Mutating an antibody against L-rhamnose mutarotase

The target is L-rhamnose mutarotase from Victivallis: MRNAFLLKLRPGCAEEYRRRHAAIWPDMLRALRNAGVADYTIWLDSRSGTLFAQRIVAAPERLDALRRDPVFQRWQESMAELLEPDPDGCGPSTVPLEELFHLD

The starting antibody Fv, with each chain numbered sequentially, is: VH: QVQLVQSGGGLVQPGGSLRVSCAASGFTSNVLIMDWVRQAPGKGFEWVGRSFAYMGEVTTEYAASVRGRFTISRHTSEDLLYLELNTVKTEDTAVYFCARLVFKPPPGSDGSLTIAIWGQGTMVTVSS VL: DIQMTQSPSSVSASVGDRVIITCRASQGVRNYLAWYQQKPGRAPRLLIYDASNLQSGVPSRFSGRGSGTEFTLTINSLQPEDFATYYCQQRYSVPLTFGGGTKVEIK

A model of the two together, with the target as the first chain:
Amino acid sequence: MRNAFLLKLRPGCAEEYRRRHAAIWPDMLRALRNAGVADYTIWLDSRSGTLFAQRIVAAPERLDALRRDPVFQRWQESMAELLEPDPDGCGPSTVPLEELFHLD
Amino acid sequence: QVQLVQSGGGLVQPGGSLRVSCAASGFTSNVLIMDWVRQAPGKGFEWVGRSFAYMGEVTTEYAASVRGRFTISRHTSEDLLYLELNTVKTEDTAVYFCARLVFKPPPGSDGSLTIAIWGQGTMVTVSS
Amino acid sequence: DIQMTQSPSSVSASVGDRVIITCRASQGVRNYLAWYQQKPGRAPRLLIYDASNLQSGVPSRFSGRGSGTEFTLTINSLQPEDFATYYCQQRYSVPLTFGGGTKVEIK
Repeated sequence: MRNAFLLKLRPGCAEEYRRRHAAIWPDMLRALRNAGVADYTIWLDSRSGTLFAQRIVAAPERLDALRRDPVFQRWQESMAELLEPDPDGCGPSTVPLEELFHLD
Repeated sequence: QVQLVQSGGGLVQPGGSLRVSCAASGFTSNVLIMDWVRQAPGKGFEWVGRSFAYMGEVTTEYAASVRGRFTISRHTSEDLLYLELNTVKTEDTAVYFCARLVFKPPPGSDGSLTIAIWGQGTMVTVSS
Repeated sequence: DIQMTQSPSSVSASVGDRVIITCRASQGVRNYLAWYQQKPGRAPRLLIYDASNLQSGVPSRFSGRGSGTEFTLTINSLQPEDFATYYCQQRYSVPLTFGGGTKVEIK
């Protein structure tokens, strides 16, 4: 199942965001794979600071297990300072996206 | 200037209910992880549970000793964390602390979350 | 659950003494261990994170070492303000667990 969402970088944080992902923890990669996450790509619109994240997810319940994984929580806490907060919710601003078209 | 201010607590009979509150102030970044930890009189600490804010949702986790009886909730627009103690027992008598966890190592380093900021503590006494 | 065993449970020492506190985990916790100081009626204070890193504002007479299952907190040249109870805590997995504490009393 394809899954996509938007995030918003704080101004001036793009290079640091890139650097941290280039040095992503091996344990974080294992946590993603164990949760059935594949083909995970994060794109940046550098003018707006919008991040577009796209991934394949094996099953929704495995994402629930990922949210409870201590490695995932540590990673998210380490990244939170680079992201714009959600004005209406908890944590960084996150906008889920609806898939409208796909060609194999 | 960054602090956690607790309120609520007090005396409650066994089987009763009680709420402890924690207000975060002075934080300039996202607050994702908040824990509850308790200390019985004259004893050490016991982790009670965790709240984790991610993608507009709050995920909670509980110690086995309180699961099914305690509830952690968050009012994100006000940076408030609650602990609802239900069906309380005398062994729940303790000072309850809220705690802010942060990642202290340089980003990209391997490391752990650390309780860097504690609330002042709130006494809950369960007595007949 | 990972059990944390702390020793000694108490120590009487004089100002200027070196105090060593040991913490042992029932399973490997890598370096995911913190040390806290608590004075009576107060919230704990973070001293050491990730086994050996000194928290900002903590005097350099405090130091931590260890990894895996064995850890030590050392107080070199004990001062009057160091009279407190000290706790280790593993942060490797939930439930987070604490040592039983070491009460340091000035003789």

All structures and binding effects described here are computed by a model rather than measured.

What happens with heavy-chain F52D? The predicted effect is strongly negative. In the starting design, heavy-chain Phe52 of CDR-H2 rests against target Phe72, Gln73 and Gln76, whereas the variant cannot be placed reliably on the target. Aspartate is probably too small to cover this helical surface, and its charge is costly to bury.

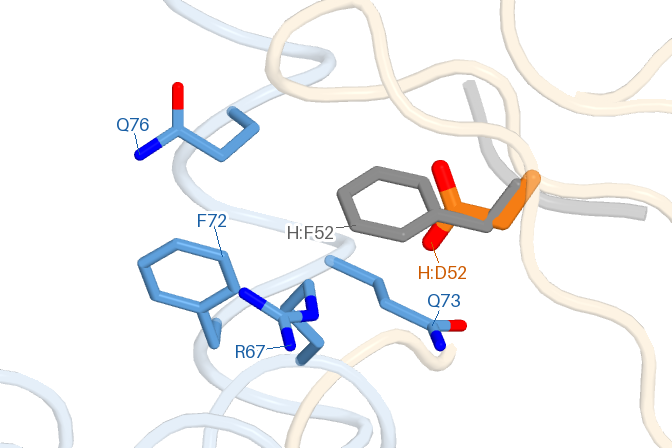
Heavy-chain F52D is overlaid on the earlier pose, with the old side chain gray, the new one orange, and target Arg67, Phe72, Gln73 and Gln76 blue. In every panel, a dashed line is a polar contact in that particular model; the discussion ignores those that don't recur across predictions.

How does the longer acid of heavy-chain F52E fare? It too is strongly disfavored by the calculation, and no dependable complex emerges. An extra methylene does not replace the ring against target Phe72, Gln73 and Gln76, which suggests that the site needs a broad nonpolar face.

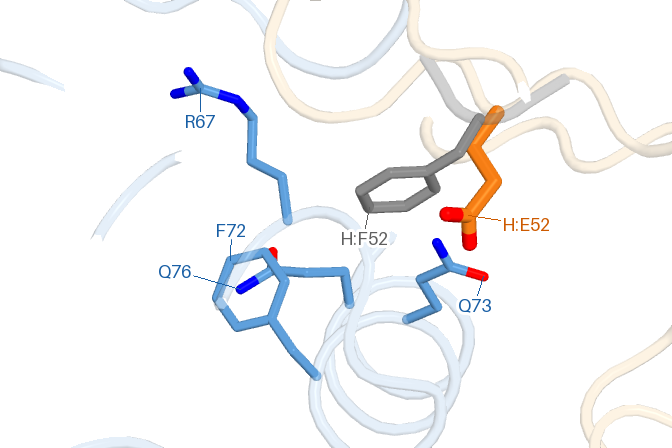
Heavy-chain F52E is overlaid on the earlier pose beside target Arg67, Phe72, Gln73 and Gln76.

What does heavy-chain I33E do in CDR-H1? The calculation heavily disfavors it. The isoleucine lies against target Gln73, but the variant's binding position is uncertain. Losing that packing while bringing an acid near target Glu77 is a plausible cause.

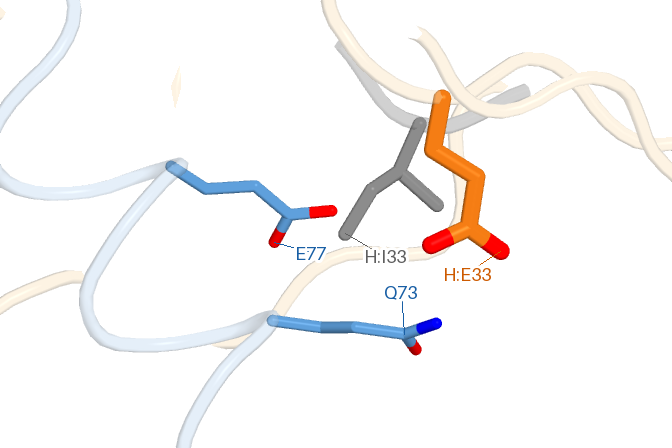
Heavy-chain I33E is shown with target Gln73 and Glu77.

What follows from heavy-chain P105K in CDR-H3? The predicted effect is positive, and the mutation is carried forward. Neither proline nor lysine touches the target consistently. Elsewhere, heavy-chain Arg50 and Gly111 lose hydrogen bonds to target Gln73 and Arg74, respectively, and heavy-chain Pro107 leaves target Arg20. The contacts do not explain the gain, though removing a proline may free the loop to adjust.

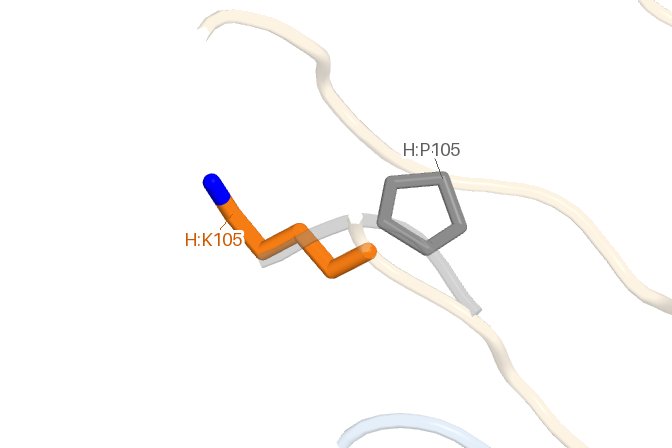
Heavy-chain P105K is shown, with no target residue near enough to draw.

How does light-chain R91N, in CDR-L3, compare with the best design so far? It is favored by the calculation and is kept. The arginine has no lasting target contact, while the asparagine grazes target Arg74. Heavy-chain Arg50 regains its hydrogen bond to target Gln73, and heavy-chain Ile33 and Glu61 settle against target Glu77 and Arg68, respectively. Removing a positive charge near target Arg74 may ease the approach.

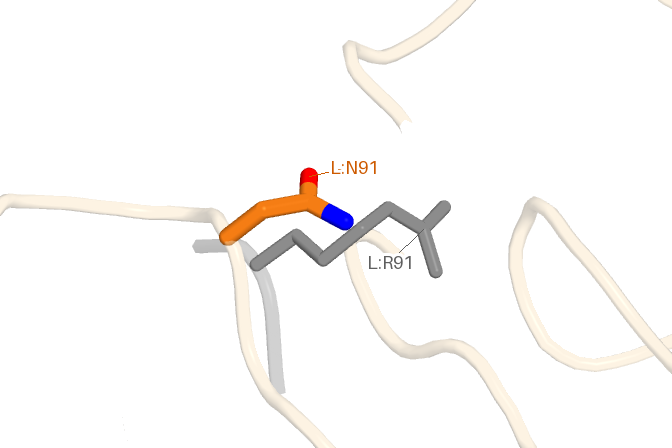
Light-chain R91N is shown, with no target residue within drawing range.

What is the effect of heavy-chain A53F in CDR-H2? The prediction is essentially unchanged, so alanine stays. The ring extends the existing contact with target Cys90 to Gly91, and heavy-chain Val31 gains a backbone hydrogen bond with target Cys90. This target loop seems to accommodate more bulk without rewarding it.

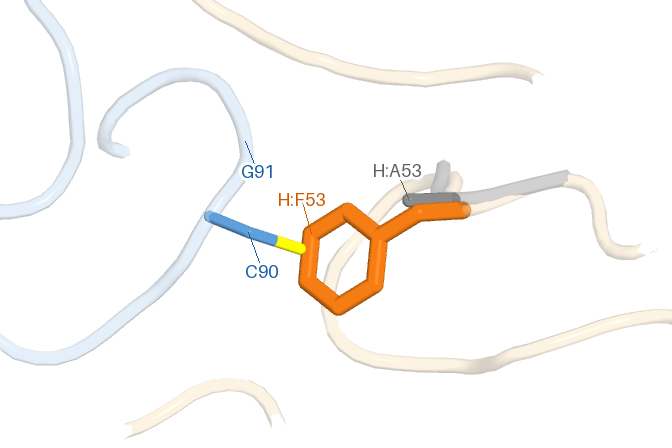
Heavy-chain A53F appears beside target Cys90 and Gly91.

How does heavy-chain F103Q fare in CDR-H3? Its predicted effect is negative. Glutamine keeps the phenylalanine's contacts with target Trp25 and Ser78 but not with Glu77, and the backbones of heavy-chain Leu32 and Ile33 lose their hydrogen bonds to that glutamate. New interactions, including a salt bridge from heavy-chain Asp110 to target Arg74, apparently do not compensate.

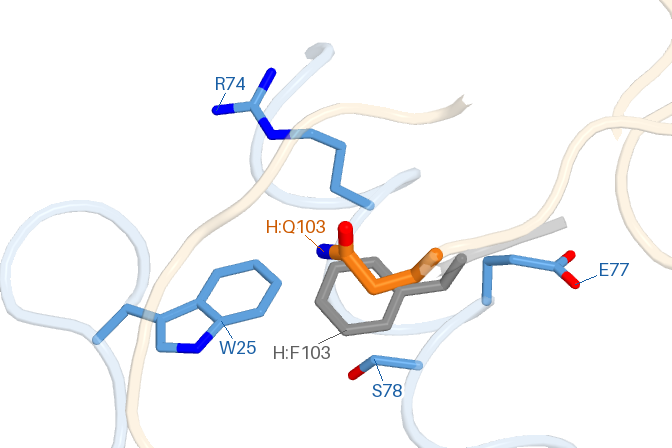
Heavy-chain F103Q is shown with target Trp25, Arg74, Glu77 and Ser78.

What happens when heavy-chain I33R puts a positive charge in CDR-H1? The variant is strongly disfavored by the calculation. Arginine hydrogen-bonds to target Gln73 but gives up the isoleucine's packing against target Glu77. Meanwhile, heavy-chain Arg50 loses its own bond to target Gln73, and packing against target Arg67 and Arg68 thins. Since glutamate also fares badly here, the position probably suits no long, charged side chain.

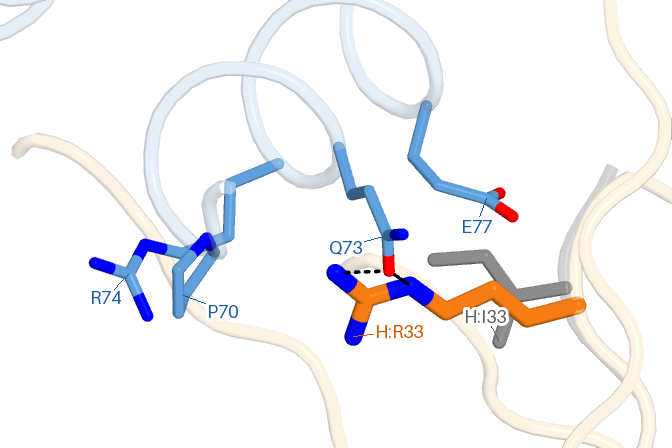
Heavy-chain I33R appears among target Pro70, Gln73, Arg74 and Glu77.

What comes of combining heavy-chain R50L+Y54D+S112N? The predicted effect is strongly negative, with no trustworthy pose. Beforehand, heavy-chain Arg50 bonds to target Gln73, heavy-chain Tyr54 lies against target Arg67, Phe72 and Gln76, and heavy-chain Ser112 only brushes target Arg74. The two CDR-H2 mutations remove more contact and are the likelier culprits, but none of the three is tested alone.

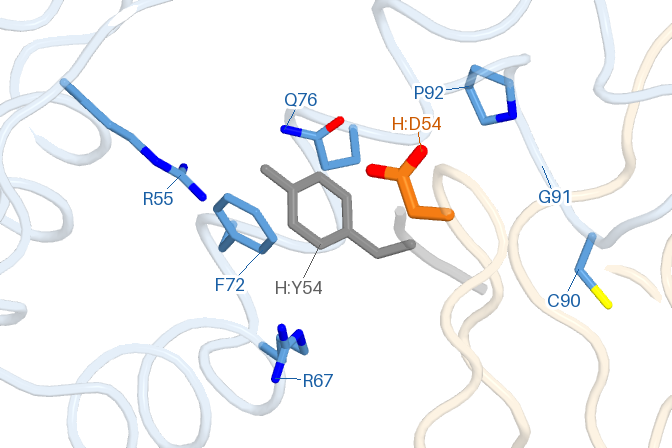
Heavy-chain Y54D is overlaid on the earlier pose near target Arg67, Phe72, Gln76 and Pro92.

What comes of combining heavy-chain Y54F+D110E+T114G? The calculation favors this variant, which becomes the best design so far. Heavy-chain Phe54 keeps a ring against target Phe72 and Gln76, reaches target Pro92, and bonds through its backbone to target Arg67. That arginine also gains a bond from the heavy-chain Phe52 backbone and packing from heavy-chain Thr59. Heavy-chain Met55 forms a backbone bond with target Cys90, while heavy-chain Asn30 loses its bonds to target Ala80 and Leu83.

In CDR-H3, heavy-chain Glu110 lacks the aspartate's faint contact with target Trp25, and position 114 has no consistent contact before or after. Dropping the tyrosine hydroxyl may let CDR-H2 sit more snugly, but the credit cannot be assigned to one mutation.

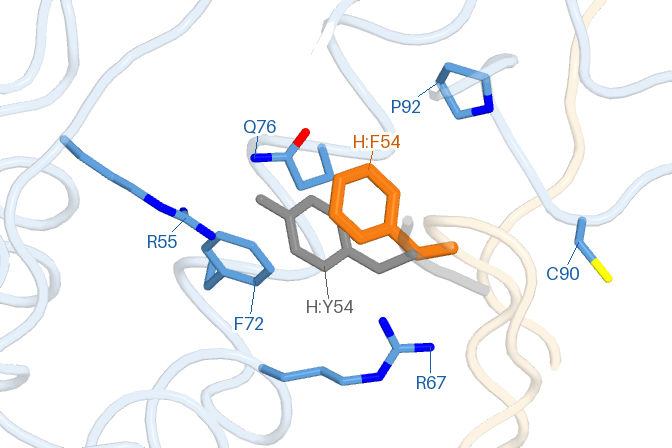
Heavy-chain Y54F is shown near target Arg67, Phe72, Gln76, Cys90 and Pro92.

What does swapping a hydroxyl for a methyl do in heavy-chain T59V? The predicted effect is negative. Threonine hydrogen-bonds to target Arg67 and lies against both it and Arg68, whereas valine retains only the latter. The backbones of heavy-chain Phe52 and Phe54 also release target Arg67, although heavy-chain Glu57 gains a salt bridge to it. The hydroxyl may help hold this arginine against CDR-H2.

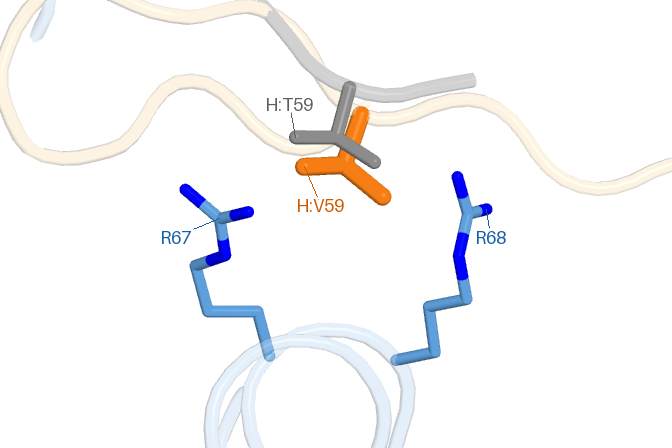
Heavy-chain T59V appears beside target Arg67 and Arg68.

How does heavy-chain R50V+F52S fare together with light-chain R30H? The calculation strongly disfavors the combination and finds no reliable placement. The heavy-chain mutations remove the side chain bonding to target Gln73 and the ring spanning target Arg67, Phe72, Gln73 and Gln76. Light-chain Arg30, although near the target's own Arg30, supplies a salt bridge to target Asp27. Any of these losses could matter, and the result agrees with the earlier replacements of heavy-chain Phe52.

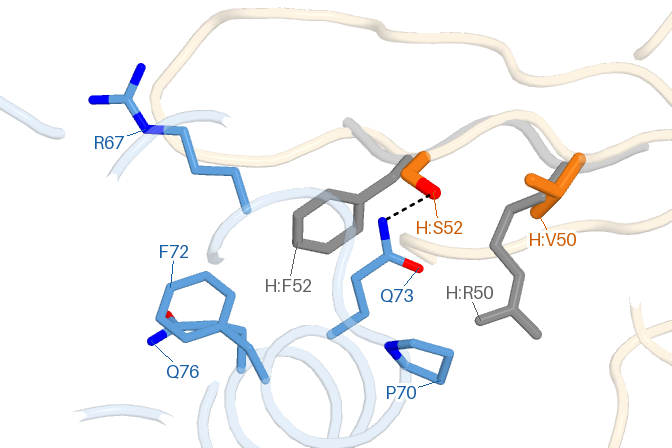
Heavy-chain R50V+F52S is shown with target Arg67, Pro70, Phe72, Gln73 and Gln76.

What happens when heavy-chain G56V adds a side chain to CDR-H2? A large negative effect is predicted. Glycine just brushes target Cys90, and valine adds only glancing contacts with target Asp86 and Thr94. Heavy-chain Phe52 loses target Arg67 and heavy-chain Phe54 loses target Pro92, even as heavy-chain Asn30 recovers its earlier bonds. Glycine may allow a backbone shape that branched valine resists.

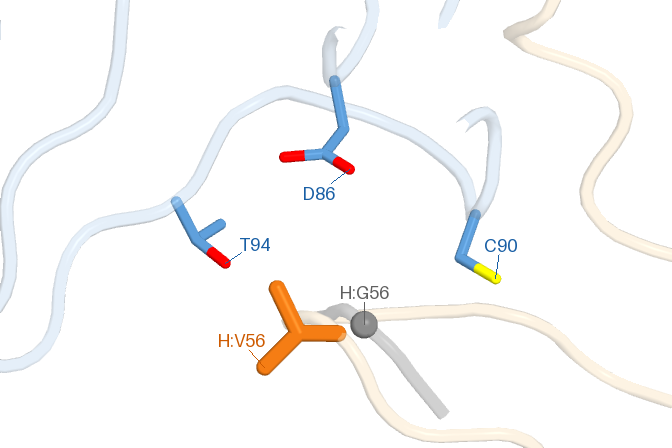
Heavy-chain G56V appears with target Asp86, Cys90 and Thr94.

What is the effect of heavy-chain T59R? It is heavily disfavored by the calculation. The arginine forms a salt bridge with target Asp64, but puts a positive charge beside target Arg67 where threonine offers a hydrogen bond. As with valine, the backbones of heavy-chain Phe52 and Phe54 lose their bonds to that target residue. Added repulsion could explain the larger penalty.

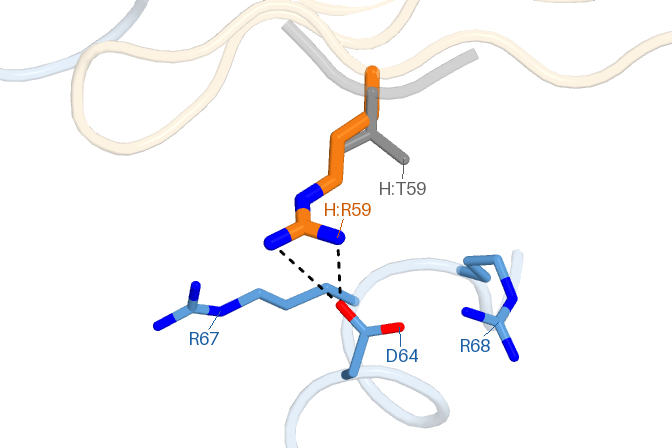
Heavy-chain T59R is shown with target Asp64, Arg67 and Arg68.

What follows from heavy-chain F54N+R100G+F103D? The predicted effect is strongly negative, and the pose is unresolved. The variant removes the ring against target Phe72, Gln76 and Pro92, along with the salt bridge from heavy-chain Arg100 to target Glu77. Heavy-chain Phe103 by now only grazes target Arg74. Lost packing and lost charge pairing are both plausible causes, but they cannot be separated.

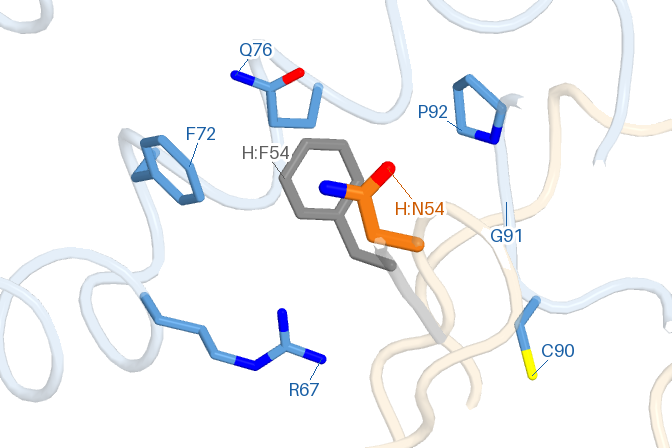
Heavy-chain F54N is overlaid on the earlier pose near target Arg67, Phe72, Gln76 and Pro92.

How does heavy-chain F52W+P107L fare together with light-chain S93G? The calculation disfavors it by a wide margin. Tryptophan covers the same target residues as phenylalanine, leucine keeps the proline's contact with target Ala23, and glycine brushes target Pro70 as serine does. Heavy-chain Thr76 gains a bond to target Gly89, but heavy-chain Thr59 stops packing against target Arg67, and light-chain Asn91 loses a hydrogen bond to target Arg74. The larger ring may crowd its neighbors, though these modest shifts neither explain so large a drop nor single out a mutation.

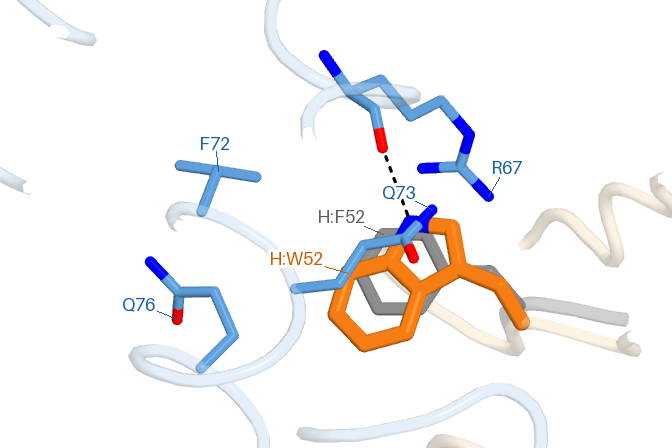
Heavy-chain F52W appears with target Arg67, Phe72, Gln73 and Gln76.

What does heavy-chain I33T do? The predicted effect is about neutral, and isoleucine is retained. Threonine preserves the packing against target Gln73 and the backbone bond to target Glu77, adding a side-chain bond to the latter. Lost packing elsewhere, on target Gln76 and Glu81, may offset this. Given the glutamate and arginine results, a compact, uncharged side chain seems to be what fits.

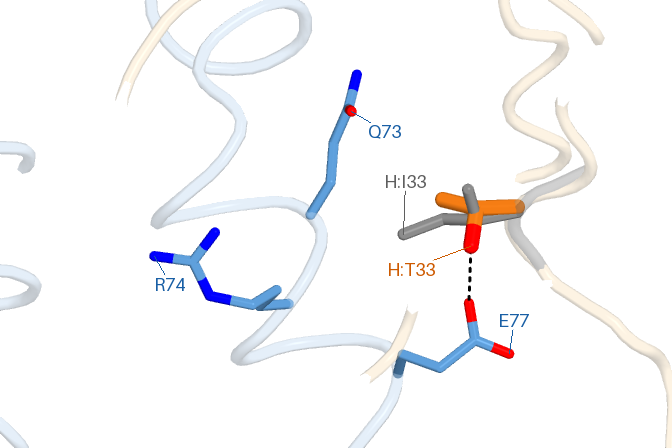
Heavy-chain I33T is shown with target Gln73, Arg74 and Glu77.

What happens with heavy-chain K104F in CDR-H3? The calculation shows no clear preference, so lysine stays. Lysine only skims target Ser78, whereas phenylalanine rests against target Trp25 and Ser78. As at heavy-chain position 53, extra aromatic contact brings no predicted gain, for reasons the contacts do not reveal.

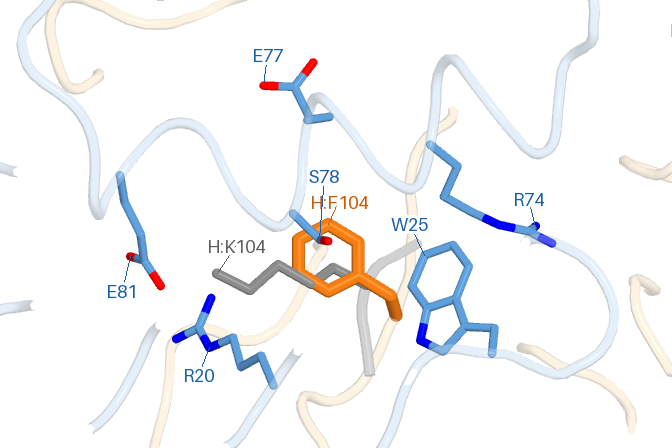
Heavy-chain K104F appears near target Trp25, Glu77, Ser78 and Glu81.

The best design overall carries heavy-chain Y54F+P105K+D110E+T114G and light-chain R91N. The calculation strongly favors it over the starting design and models its interface with confidence. Its sequence is: VH: QVQLVQSGGGLVQPGGSLRVSCAASGFTSNVLIMDWVRQAPGKGFEWVGRSFAFMGEVTTEYAASVRGRFTISRHTSEDLLYLELNTVKTEDTAVYFCARLVFKKPPGSEGSLGIAIWGQGTMVTVSS VL: DIQMTQSPSSVSASVGDRVIITCRASQGVRNYLAWYQQKPGRAPRLLIYDASNLQSGVPSRFSGRGSGTEFTLTINSLQPEDFATYYCQQNYSVPLTFGGGTKVEIK

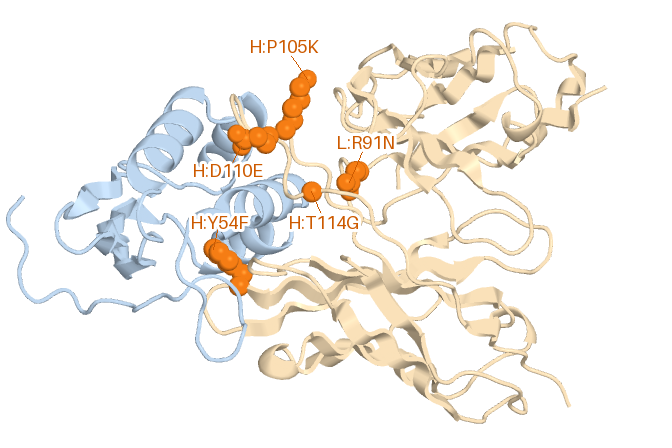
The whole final complex shows the target in pale blue, the binder in pale orange, and side chains changed from the start as orange spheres.

Against this target, the predictions favor a binder whose CDR-H2 covers target Arg67, Phe72, Gln73 and Gln76. That means phenylalanine at heavy-chain position 52 and an aromatic ring at 54, supported by glycine at 56 and threonine, with its hydrogen-bonding hydroxyl, at 59. Heavy-chain position 33 suits a compact, uncharged residue such as isoleucine or threonine. Phenylalanine is preferred to glutamine at heavy-chain position 103, and asparagine to arginine at light-chain position 91, near target Arg74. The favored model also pairs heavy-chain Arg50 with target Gln73, heavy-chain Arg100 with target Glu77, and light-chain Arg30 with target Asp27, although their individual contributions are untested.

The predictions argue against acids at heavy-chain position 52, long charged side chains at 33, bulk at 56, and positive charge at 59 beside target Arg67. They give little reward for extra rings at heavy-chain positions 53 and 104, or for a new hydrogen bond or salt bridge that comes at the expense of the network around target Arg67, Gln73 and Glu77.